User: How does an antibody grip a surface with so little side chain to hold? This site on a HicA family toxin from Micrococcales, part of a type II toxin-antitoxin system, is a proline-glycine-alanine loop flanked by positive charges, beside the end of a helix.

Target: MKEAKRGEVEKFLREQGYSVASDKGDHTKWSKPGARSIPLPRHNRISPGVLRSIEKVIGHLPEEWK

Starting antibody Fv: VH: QVQLQQSGTELMRPGASVKISCKAFGYTFTKHFINWMKQRPGQGLDWIGYIVPKIGFSTNNRKFKGKATLTVDRSSSTAYMELSSLTSEDSAVYYCARLDSRYAHFAYWGQGTLVTVSA VL: DIVLTQSPTYLAVSLGQRATISCRASESLIHNGYDYLHWYQQKPGQPPKLLIYRASNLQSGIPARFSGSGSRTDFTLTINPVETDDVATYYCQQSRGEPQTFGSGTKLEIK

Expert: Such a loop offers exposed backbone for hydrogen bonds and small nonpolar patches for packing. Initially, heavy and light residues surround target P33 through R36, while heavy CDR-H2 reaches target K56 on the helix. Numbering runs sequentially along each chain. All structures and binding effects here come from computation, not experiment.

User: What happens with light N32M/S95Y?

Expert: The predicted effect is strongly negative. Light N32, in CDR-L1, only grazes target S19, while light S95, in CDR-L3, makes a backbone-to-backbone hydrogen bond with target G34. The variant has no reliable pose, and this trial cannot separate the two replacements.

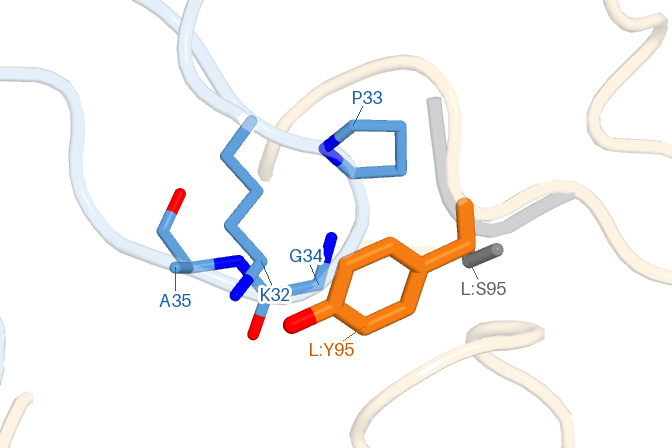
Light S95Y overlaid on the earlier pose near target K32 through A35, with the old side chain gray, the new orange and the target blue. Here and below, any dashes link polar atoms that lie close in one sampled model; a bond that most other predictions lack is treated as absent in the text.

User: And light S95Y alone?

Expert: Again the predicted effect is strongly negative, so this replacement suffices to lose a dependable pose. The bond to target G34 brings the backbones close, probably leaving too little room for a ring.

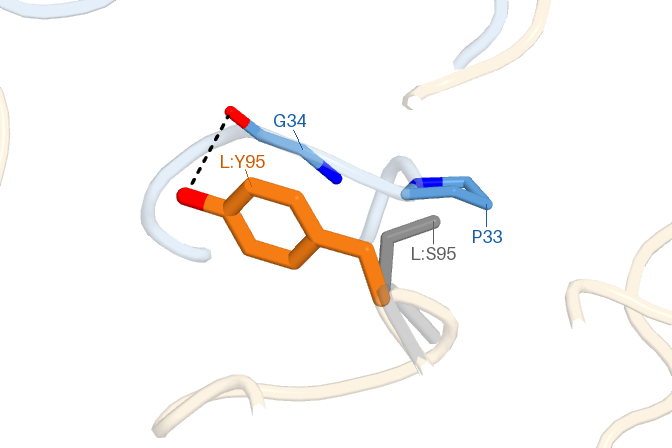
Light S95Y beside target P33 and G34.

User: What about heavy A104V with light Y36P?

Expert: Together they have a large negative predicted effect. Heavy A104, in CDR-H3, and light Y36, in CDR-L1, both rest against target P33, and afterward the pose is uncertain. Valine adds bulk, while proline removes an aromatic face and restricts the backbone. Either could be responsible.

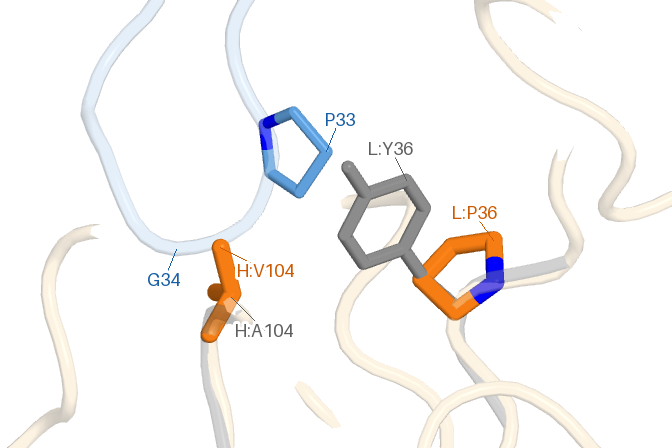
Heavy A104V and light Y36P overlaid on the earlier pose near target P33 and G34.

User: How does heavy Y50K fare?

Expert: Its predicted effect is sharply negative. This CDR-H2 tyrosine lies against target A35 and hydrogen-bonds to the backbone of target R36. With lysine, no trustworthy pose emerges, plausibly because a flexible chain cannot stand in for the ring and brings positive charge near the arginine.

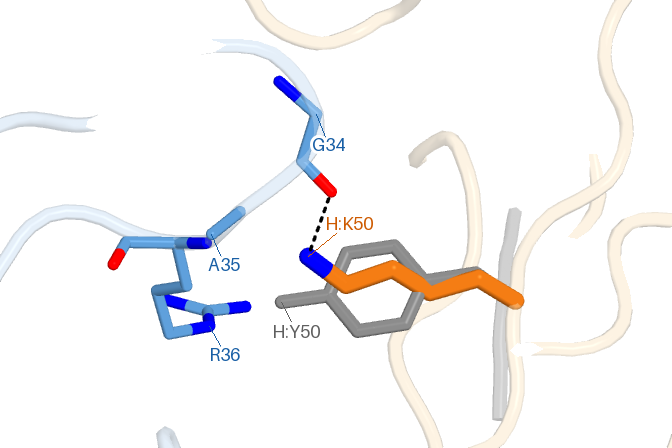
Heavy Y50K with target G34, A35 and R36.

User: What does heavy F57W do?

Expert: The predicted effect is positive, making this the running best. Phenylalanine at this CDR-H2 position touches target K56, whereas tryptophan also reaches target R36 and V57. Light E98 adds packing to its salt bridge with target R36. The broader ring seems to span loop and helix, lying against the hydrocarbon portions of their basic side chains.

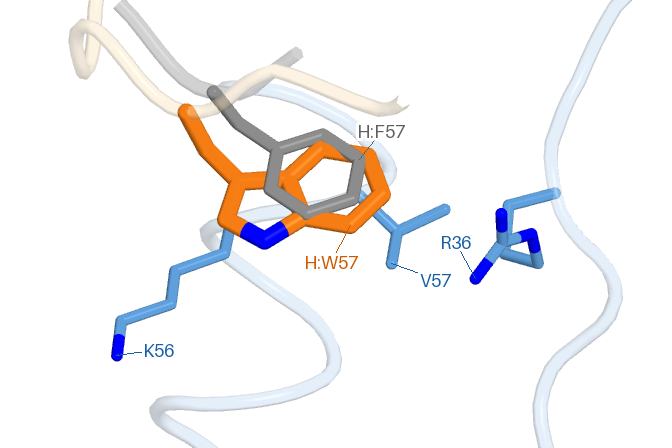
Heavy F57W with target R36, K56 and V57.

User: On that design, how about light S95L?

Expert: Here the predicted effect is negative. Leucine keeps the backbone bond to target G34 and adds packing against it, yet falls short of serine. Considering tyrosine too, I infer that bulk fits poorly here.

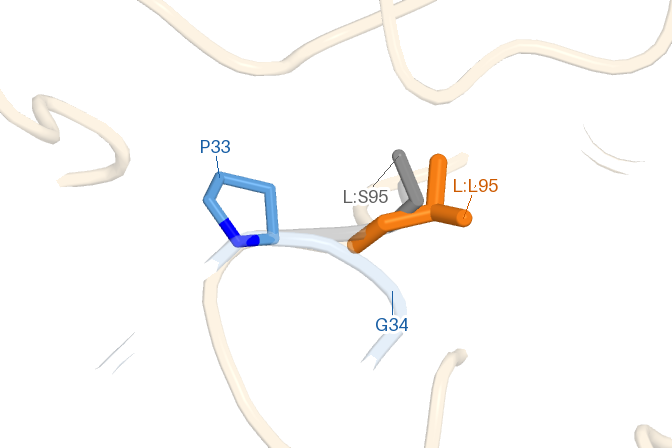
Light S95L beside target P33 and G34.

User: What comes of heavy L99F?

Expert: A strongly negative predicted effect. This CDR-H3 leucine sits against target G34, and with phenylalanine the complex cannot be placed with confidence. A rigid ring may follow the glycine's backbone less comfortably.

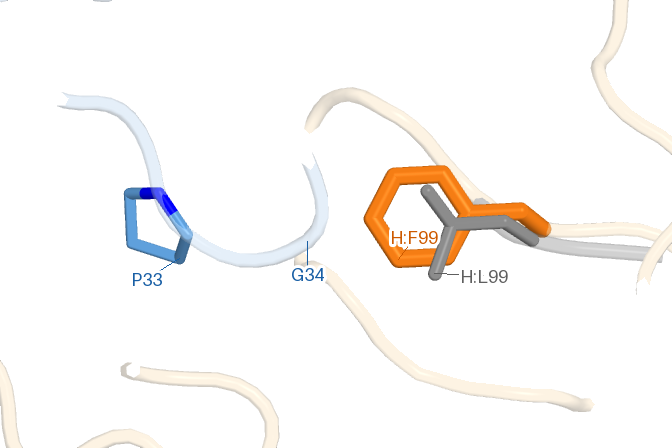
Heavy L99F beside target P33 and G34.

User: And heavy F33Y?

Expert: The predicted effect is negative. In the running best, this CDR-H1 phenylalanine only brushes the target. Tyrosine presses on target G34 and A35 and hydrogen-bonds to the backbone of target R36. However, heavy W57 loses target K56 and V57, and light E98 loses its packing on target R36. The new bond apparently costs more valuable contacts nearby.

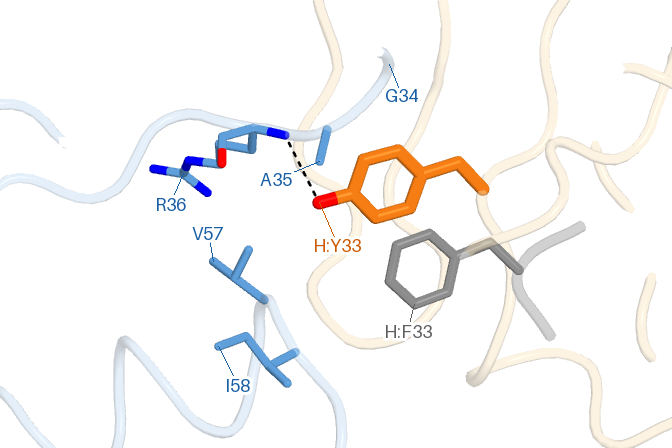
Heavy F33Y with target G34, A35, R36, V57 and I58.

User: What happens with heavy Y50N?

Expert: The predicted effect is heavily negative. Asparagine keeps no steady hold on the target. Light E98 picks up target A35 but loses its salt bridge to target R36, and the hydrogen bond from heavy T59 to that arginine also goes. Both replacements of this tyrosine suggest that its ring and reach help organize the surrounding contacts.

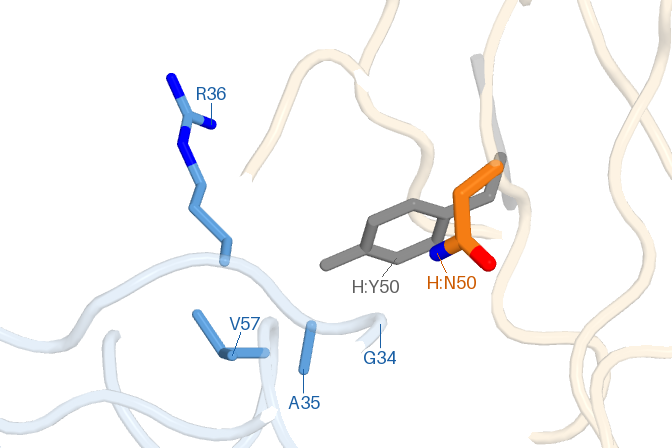
Heavy Y50N with target G34, A35, R36 and V57.

User: How about heavy I55L?

Expert: That has a negative predicted effect. Isoleucine, in CDR-H2, contacts target K56 and G59, while leucine keeps G59 but trades K56 for target E55. Moving the branch outward may weaken the fit against the helix end.

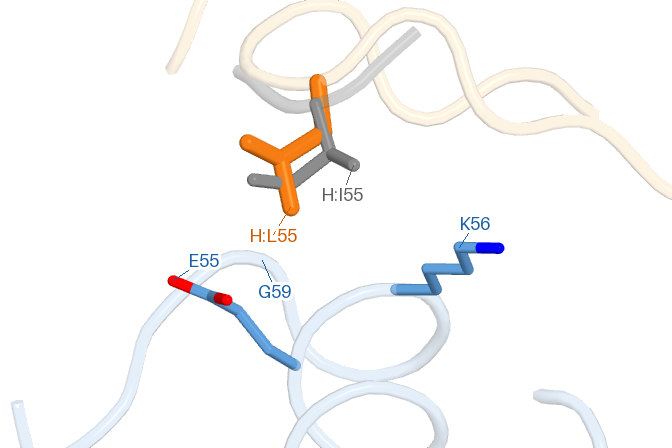
Heavy I55L with target E55, K56 and G59.

User: What of heavy A104L with light Y36R?

Expert: For this pair, the predicted effect is strongly negative. Both original residues touch target P33, and the variant lacks a credible pose. Crowding by leucine or arginine's charge near a basic loop could explain it, but neither is tested alone.

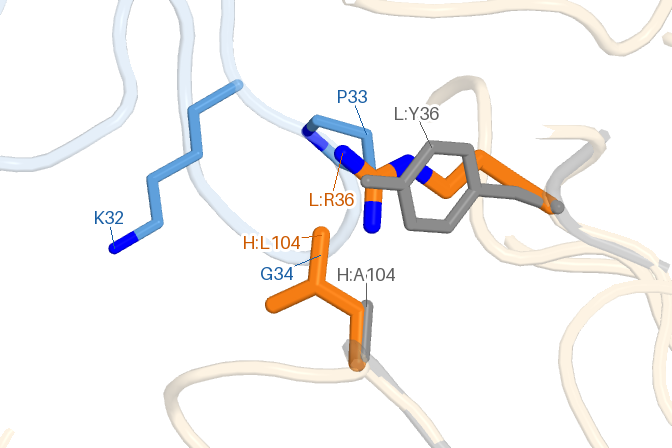
Heavy A104L and light Y36R overlaid on the earlier pose near target K32, P33 and G34.

User: And heavy K54R/I55T?

Expert: The predicted effect is positive, and both join heavy W57 in the running best. Heavy K54 only skims target G59 and H60, whereas arginine hydrogen-bonds to the G59 backbone. Heavy T55 preserves isoleucine's packing on target K56 and G59 and adds a bond to the K56 backbone. Helix ends often expose carbonyls, which would suit these donors, though the credit cannot be divided.

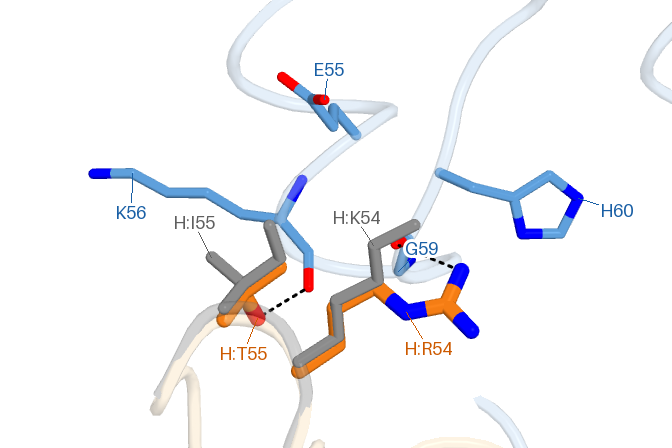
Heavy K54R/I55T with target E55, K56, G59 and H60.

User: What does heavy H32Y bring?

Expert: A positive predicted effect, so it is carried forward. Neither histidine nor tyrosine at this CDR-H1 position steadily touches the target. Elsewhere, light H31 gains a hydrogen bond to the backbone of target G17. The benefit may be indirect, but the contacts do not show how it arises.

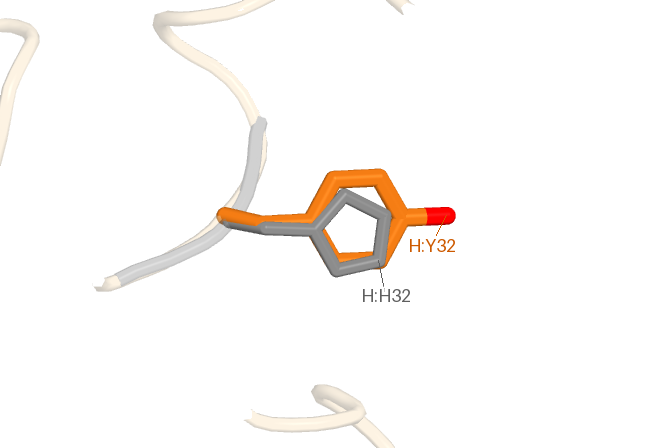
Heavy H32Y, with no target residue near enough to draw.

User: How does heavy K31R/L99F compare with that?

Expert: Its predicted effect is negative. Heavy position 31, in CDR-H1, has no lasting target contact with either residue. Heavy F99 now rests on target G34 as leucine does, so the ring can be accommodated, and the contacts leave the decline unexplained.

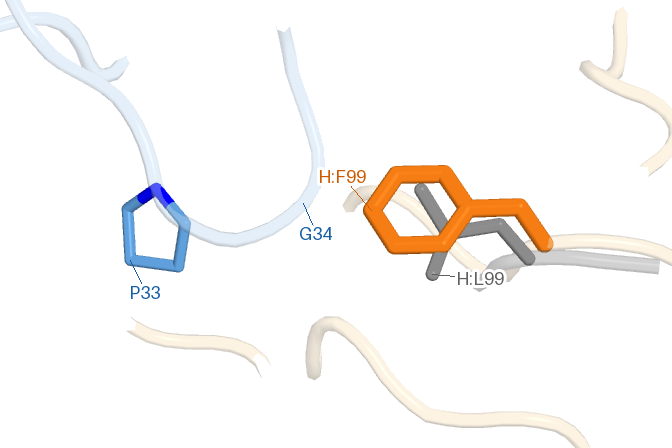
Heavy L99F with target P33 and G34.

User: And heavy L99F/A107P?

Expert: The predicted effect is negative here too. Heavy F99 again meets target G34, while heavy position 107, in CDR-H3, makes no steady contact as alanine or proline. Phenylalanine is suspect, since it also fares poorly alone, but proline could contribute by altering the loop.

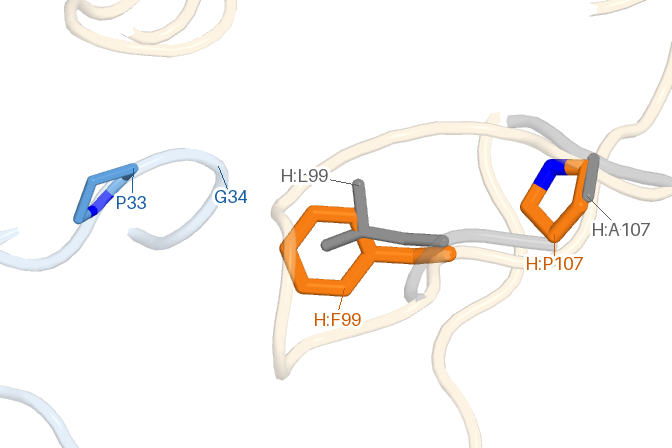
Heavy L99F/A107P with target P33 and G34.

User: Which design is best overall?

Expert: The one carrying heavy H32Y/K54R/I55T/F57W, with the light chain unchanged. Its predicted effect relative to the start is strongly positive, and its modelled interface is confident.

Final antibody Fv: VH: QVQLQQSGTELMRPGASVKISCKAFGYTFTKYFINWMKQRPGQGLDWIGYIVPRTGWSTNNRKFKGKATLTVDRSSSTAYMELSSLTSEDSAVYYCARLDSRYAHFAYWGQGTLVTVSA VL: DIVLTQSPTYLAVSLGQRATISCRASESLIHNGYDYLHWYQQKPGQPPKLLIYRASNLQSGIPARFSGSGSRTDFTLTINPVETDDVATYYCQQSRGEPQTFGSGTKLEIK

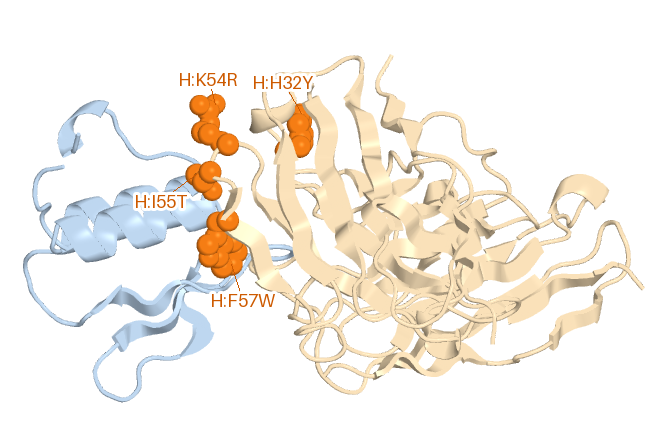
The whole final complex, with the target pale blue, the binder pale orange and side chains differing from the start as orange spheres.

User: So what does this target want from a binder?

Expert: The predictions favor a close fit around its loop: small light S95 bonding through its backbone to target G34, aliphatic heavy L99 against that glycine, and small heavy A104 with aromatic light Y36 and H31 around target P33. Target R36 is best served by heavy Y50 bonding to its backbone, the hydroxyl of heavy T59 and the negative charge of light E98.

Toward the helix, they favor a broad ring at heavy 57 and the donor pair heavy R54/T55, although only threonine's bond remains evident in the final model. Heavy Y32 helps without steady contact.

They disfavor bulk at light 95, phenylalanine at heavy 99, leucine at heavy 55, losing heavy Y50, and replacing heavy A104 and light Y36 together. Heavy F33Y adds a caution against gaining a hydrogen bond at the expense of neighboring packing.